# Minibinder variants against the type III secretion chaperone SycN

The target is SycN from Alcaligenaceae: MSSPAAILQQFGEAAGIAGLRFDARGQAVFRTMPGRLLGVEQADREMLVYAALPVRYDSSDWLLRACKRAHHSRLGDWPVQPALREYDGIPHLLALVRLDERDFTETRLRQTLEYLSQWLDALDSEP

The starting binder is: SEEEVEELKEEIKELMEKLKKLVEKYNKTPSGKDKKKAEKEVEKQLKKVLKTMKKLGAKATGSQASEVQLVLNKILDKFFQ

None of these binders has been made or tested; all structures and binding effects are computed predictions.

## 1. p.Ala65Ile

Does p.Ala65Ile weaken or strengthen the binder's predicted grip on the target?

It strengthens it greatly. Ala65, in the binder's third helix, has no lasting contact with the target, whereas isoleucine rests against target Arg85. The larger, branched side chain probably bridges a gap to the hydrocarbon part of that arginine. This mutant becomes the incumbent, the design on which further replacements are made.

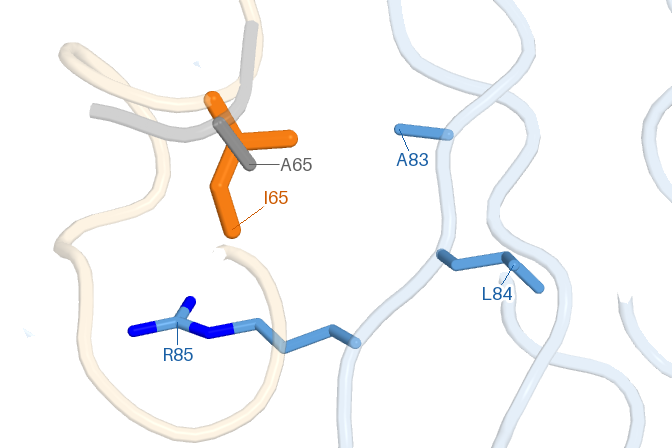
The p.Ala65Ile site, with the old side chain gray, the new one orange, and target Ala83, Leu84 and Arg85 blue. Dashes in these pictures mark polar contacts in a single prediction; some don't hold up in repeat predictions, and the text doesn't count them.

## 2. p.Asn73Gln

Is p.Asn73Gln predicted to be deleterious to binding?

No; it is highly advantageous in the model. Asn73, in the binder's third helix, only grazes target Cys67, Arg74, Gln81 and Pro82. Glutamine lies against Cys67 and hydrogen-bonds to its backbone, suggesting that the extra methylene brings the amide within reach. The gain comes despite a lost salt bridge between binder Asp77 and target Arg74. This mutant becomes the incumbent.

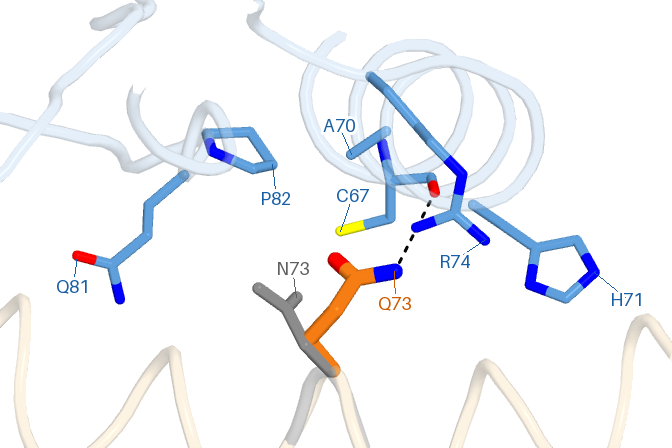
The p.Asn73Gln site, with target Cys67, Arg74, Gln81 and Pro82.

## 3. p.Ala58Ser + p.Phe80Trp

Does p.Ala58Ser + p.Phe80Trp hurt predicted binding?

No, predicted binding is essentially unchanged. In the binder's second helix, Ser58 meets target Glu86 as alanine does. In the third, Trp80 covers the same target residues as phenylalanine: Leu64, Cys67, Lys68 and His71. A backbone hydrogen bond from Trp80 to His71 appears without evident net benefit. Neither replacement is kept.

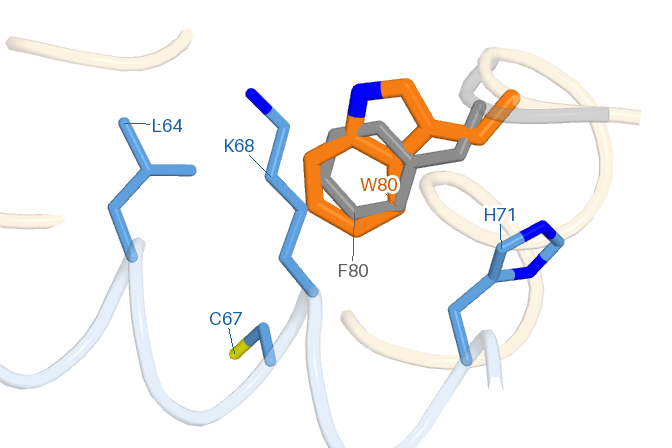
The p.Phe80Trp site, with target Leu64, Cys67, Lys68 and His71.

## 4. p.Gln69Asn

Does p.Gln69Asn loosen or tighten the modelled grip?

It loosens it severely. Gln69, in the binder's third helix, leans on target Pro82, while the shorter asparagine hydrogen-bonds to that proline's backbone. The salt bridge from binder Asp77 to target Arg74 returns, but binder Gln73 loses both its packing and its hydrogen bond with target Cys67. That indirect loss plausibly explains the result. The incumbent stays.

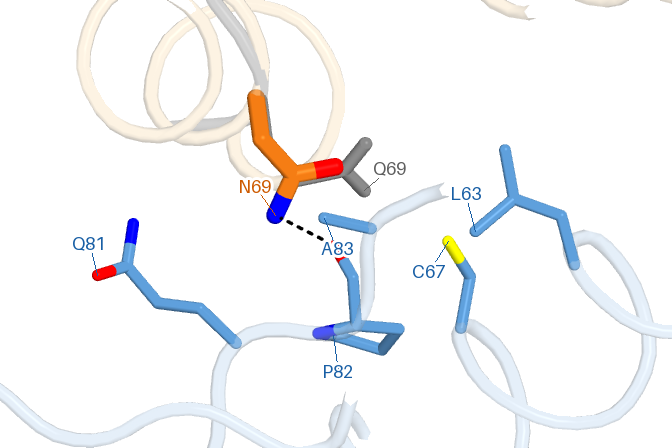
The p.Gln69Asn site, with target Cys67, Gln81 and Pro82.

## 5. p.Ala58Asn + p.Ile65Ala

Is p.Ala58Asn + p.Ile65Ala expected to be deleterious to binding?

Yes, it is predicted to be strongly deleterious. Binder Asn58 still touches target Glu86, but neighboring Gly57 loses its backbone-to-backbone hydrogen bond with that residue. Binder Ala65 gives up the contact with target Arg85. The first mutant makes removal of isoleucine a likely cause, although asparagine may contribute. Both replacements are discarded.

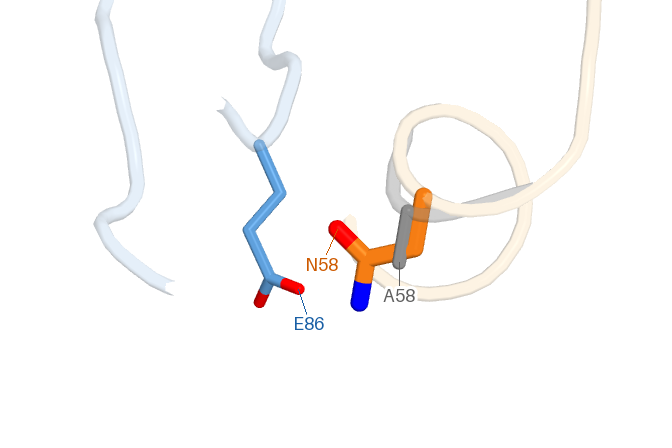
The p.Ala58Asn site, with target Glu86.

## 6. p.Glu67Val

Does p.Glu67Val hurt binding in the model?

No, modelled binding stays about the same. Whether glutamate or valine, this residue of the binder's third helix only brushes target Arg98. The glutamate forms no steady salt bridge in the incumbent, which may be why its charge is dispensable. The incumbent keeps Glu67.

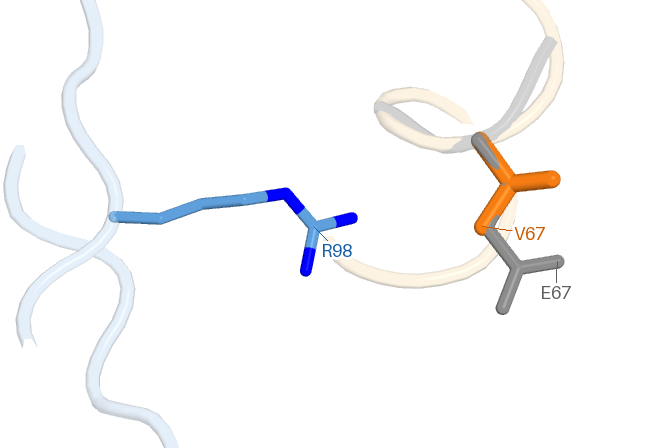
The p.Glu67Val site, with target Arg98.

## 7. p.Leu50Thr

Is the predicted grip weaker or stronger with p.Leu50Thr?

Neither; the predicted grip is essentially unchanged. Leu50, in the binder's second helix, sits against target Ser60 and Leu63; the smaller, more polar threonine meets Ser59 and Ser60. Binder Lys54 gains a hydrogen bond to target Ser59 and contact with Pro91, and binder Gln69 bonds to the backbone of target Pro82. Meanwhile, binder Ser63 loses its backbone hydrogen bond to target Glu41. These changes seem to cancel, and Leu50 stays.

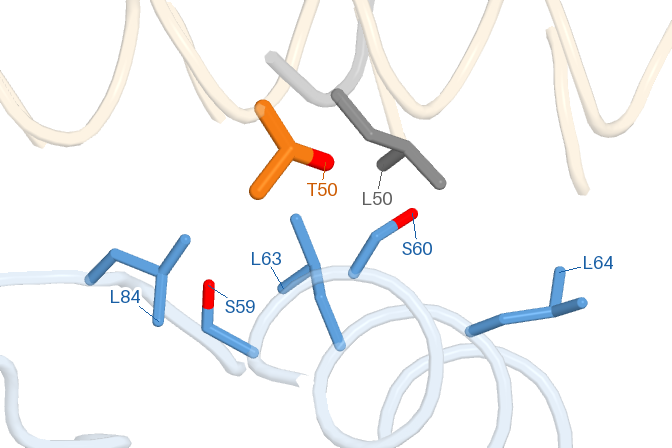
The p.Leu50Thr site, with target Ser59, Ser60 and Leu63.

## 8. p.Ser66Tyr

Is p.Ser66Tyr deleterious to computed binding?

No, it is predicted to be neutral. Ser66, in the binder's third helix, hydrogen-bonds to target Gln81 and Arg98. Tyrosine exchanges those bonds for packing against target Leu48, Gln81, Leu96 and Arg98, and binder Gln73 also settles against target Gln81. The added surface apparently repays the lost polar bonds and no more. The incumbent stands.

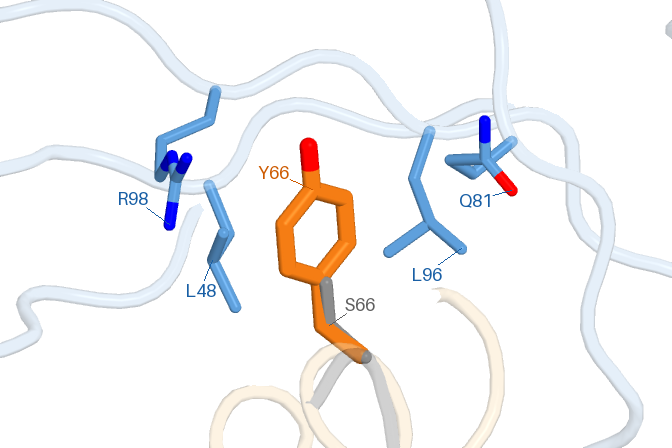
The p.Ser66Tyr site, with target Leu48, Gln81, Leu96 and Arg98.

## 9. p.Ser63Tyr

Is p.Ser63Tyr expected to hurt binding?

No, predicted binding hardly moves. This residue of the binder's third helix bonds to target Glu41 through its backbone, which tyrosine can also do. The ring adds contact with target Ala43, Leu48 and Arg98, and binder Glu67 gains a salt bridge to that arginine. The contacts do not explain why these additions bring no benefit. Ser63 is retained.

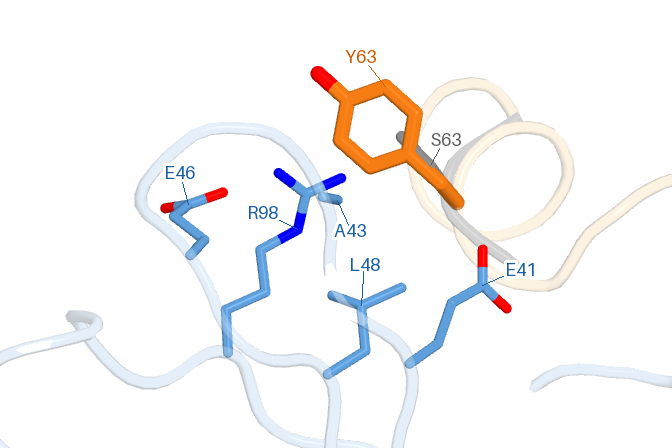
The p.Ser63Tyr site, with target Glu41, Ala43, Leu48 and Arg98.

## 10. p.Lys51Tyr + p.Ser66Trp

Does p.Lys51Tyr + p.Ser66Trp weaken or strengthen the computed grip?

It weakens it. Position 51, in the binder's second helix, only skims target Ser60 with either residue. Binder Trp66 keeps the backbone bond to target Gln81 and reaches Leu48, Tyr50, Ala83, Leu94 and Leu96, but forfeits serine's side-chain bonds. Binder Ser63 and Gln69 gain hydrogen bonds to target Glu41 and Pro82, respectively. Tryptophan may be too bulky where tyrosine is tolerated, but neither replacement can be blamed alone. Both are dropped.

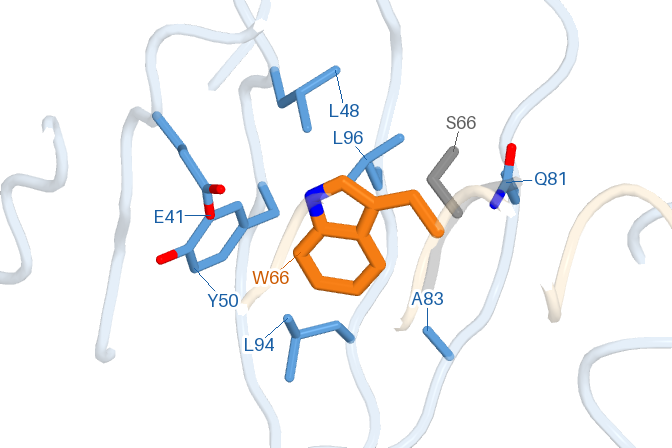
The p.Ser66Trp site, with target Leu48, Tyr50, Gln81, Ala83, Leu94 and Leu96.

## 11. p.Leu70Asp + p.Phe80Trp

Is p.Leu70Asp + p.Phe80Trp predicted to be deleterious to binding?

No; the model finds it advantageous. In the binder's third helix, Leu70 rests on target Gln81, which aspartate scarcely reaches. Binder Trp80 retains phenylalanine's contacts with target Leu64, Cys67, Lys68 and His71. The broader ring might fit better, or position 70 might prefer a polar residue. Tryptophan brings no gain alongside p.Ala58Ser, which hints at a role for aspartate, but the contacts do not settle the matter. Both replacements enter the incumbent.

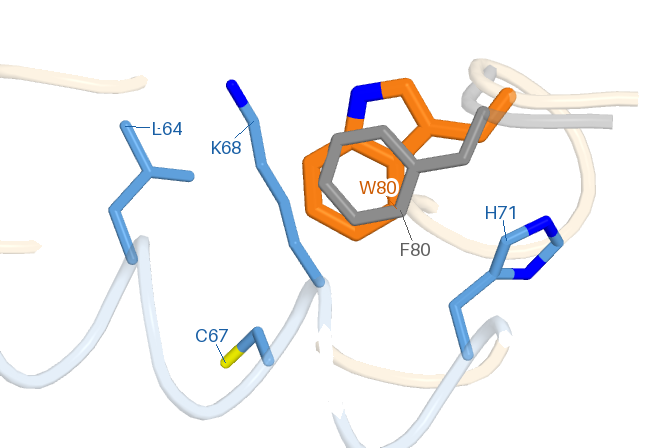
The p.Phe80Trp site, with target Leu64, Cys67, Lys68 and His71.

## 12. p.Lys54Glu + p.Leu76Trp

Does p.Lys54Glu + p.Leu76Trp hurt modelled binding?

Yes, it hurts modelled binding badly. Lys54, in the binder's second helix, lies at the fringe of target Ser59, Leu84 and Pro91; glutamate hydrogen-bonds to Ser59 and presses on Leu84. In the third helix, Trp76 keeps leucine's contact with target Cys67 and adds Leu64, while binder Asp77 gains packing against target His71. These gains do not account for the decline. Charge reversal or crowding by tryptophan could be responsible. The incumbent stays.

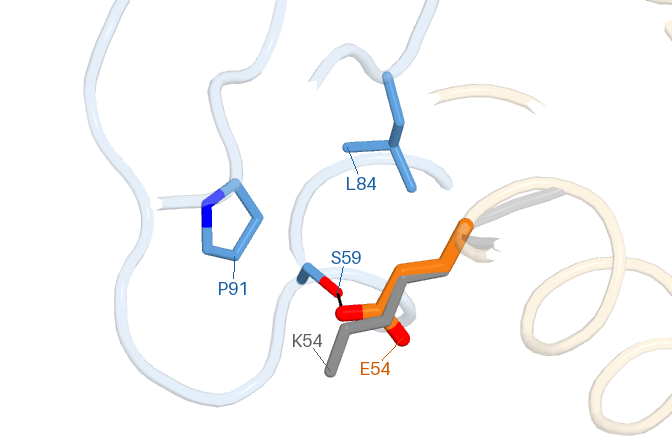
The p.Lys54Glu site, with target Ser59, Leu84 and Pro91.

## 13. p.Ile65Val + p.Gln81Ile

Does p.Ile65Val + p.Gln81Ile loosen or tighten the predicted grip?

Neither; the predicted grip is much the same. Binder Val65 makes only glancing contact with target Ala83, Leu84 and Arg85, in place of isoleucine's packing against Arg85. The binder's own Gln81, its last residue, grazes target His71, and isoleucine there finds no steady partner. Both losses appear tolerable, but neither replacement is carried forward.

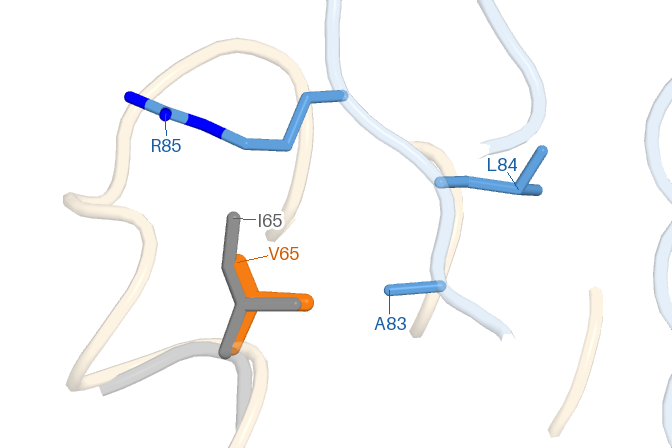
The p.Ile65Val site, with target Ala83, Leu84 and Arg85.

## 14. p.Gly62Val + p.Gln81Lys

Is p.Gly62Val + p.Gln81Lys deleterious to predicted binding?

No, it is neutral in the model. Val62, early in the binder's third helix, preserves glycine's backbone hydrogen bond to target Glu41 and nestles against Glu41, Leu48, Tyr50, Arg85 and Leu94. Binder Lys81, like glutamine, hardly engages target His71. There seems to be room for valine, yet the pair earns nothing from filling it. The incumbent is unchanged.

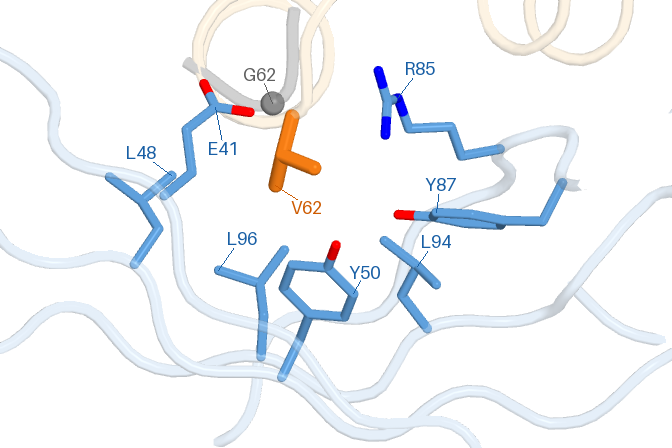
The p.Gly62Val site, with target Glu41, Leu48, Tyr50, Arg85 and Leu94.

## 15. p.Gly62Val + p.Asp77Asn

Does p.Gly62Val + p.Asp77Asn hurt computed binding?

No, computed binding is essentially unchanged. Binder Val62 repeats the contacts just described. Farther along the same helix, Asn77 hydrogen-bonds to target His71 as aspartate does, suggesting that this bond needs no negative charge. With the same result beside different partners, valine is probably neutral itself. Neither replacement is adopted.

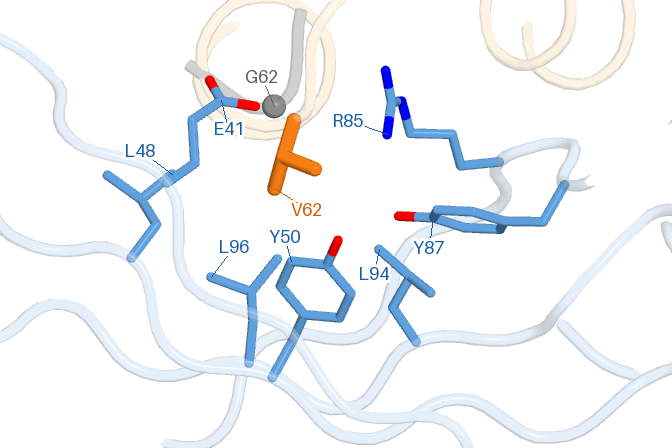
The p.Gly62Val site, with target Glu41, Leu48, Tyr50, Arg85 and Leu94.

## 16. p.Ile65Val

Does p.Ile65Val alone weaken or strengthen the modelled grip?

Neither; the modelled grip holds about level. Binder Val65 again touches target Ala83, Leu84 and Arg85 only lightly. Since isoleucine far outperforms alanine but roughly matches valine, a branched hydrophobic side chain may matter more than close contact with Arg85 itself. The incumbent keeps Ile65.

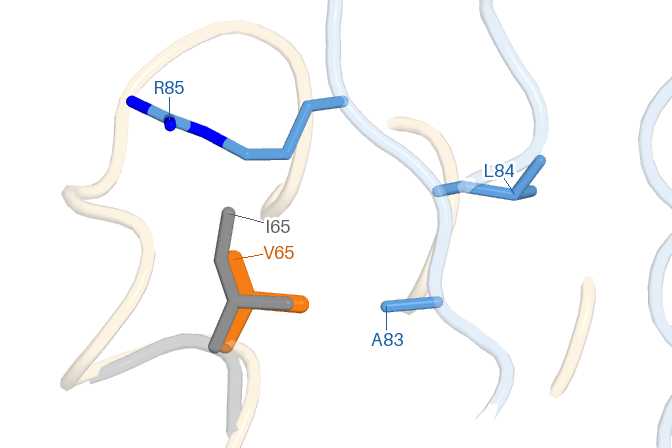
The p.Ile65Val site, with target Ala83, Leu84 and Arg85.

## 17. p.Ser66Asp + p.Trp80Phe

Is p.Ser66Asp + p.Trp80Phe expected to be deleterious to binding?

Yes, it is predicted to be severely deleterious. Binder Asp66 keeps the hydrogen bonds to target Gln81 and forms a salt bridge with Arg98 where serine has a hydrogen bond. Binder Phe80 meets the same target residues as tryptophan. The contacts thus offer no clear explanation. Partly burying a charge near the target's leucines may be costly, and the smaller ring may contribute, but their effects cannot be separated. The incumbent stands.

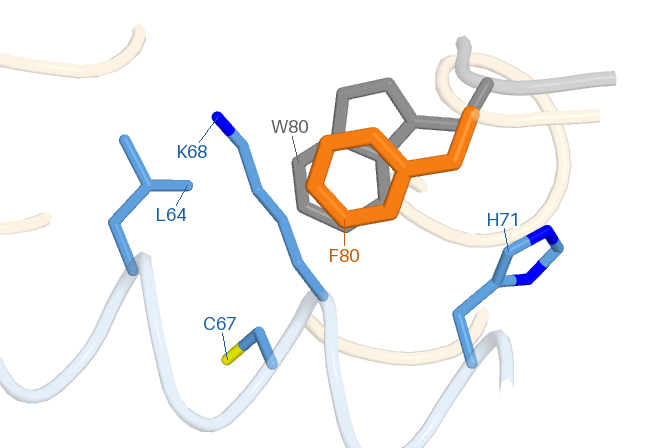
The p.Trp80Phe site, with target Leu64, Cys67, Lys68 and His71.

## What this target wants from a binder

The best design overall is mutant 11, which carries p.Ala65Ile + p.Leu70Asp + p.Asn73Gln + p.Phe80Trp and is predicted to bind far better than the start.

Its sequence is: SEEEVEELKEEIKELMEKLKKLVEKYNKTPSGKDKKKAEKEVEKQLKKVLKTMKKLGAKATGSQISEVQDVLQKILDKFWQ

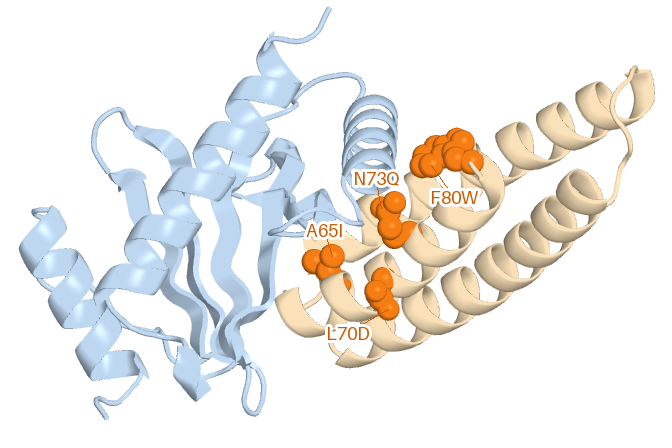
The whole final complex, with the target pale blue, the binder pale orange, and side chains that differ from the start as orange spheres.

The predictions favor an interface carried mainly by the binder's third helix. The clearest preferences are a branched hydrophobic residue at 65, beside target Arg85, and glutamine over asparagine at both 69 and 73, facing target Pro82 and Cys67 respectively. Binder Asp70 and Trp80 are favored as a pair, with the ring against the target helix from Leu64 to His71.

In support, binder Ser66 hydrogen-bonds to target Gln81 and Arg98, though tyrosine serves about as well, and binder Leu76 lies against target Cys67. The binder's backbone bonds to target Glu86 from position 57 and to target Glu41 from 62 and 63, where the larger side chains tried bring no predicted gain.

The predictions argue against alanine at binder position 65 and asparagine at 69 or 73. They also disfavor the binder pairs Tyr51 with Trp66, Glu54 with Trp76, and Asp66 with Phe80, without singling out either member. Extra contacts or salt bridges alone are a poor guide to predicted binding on this surface.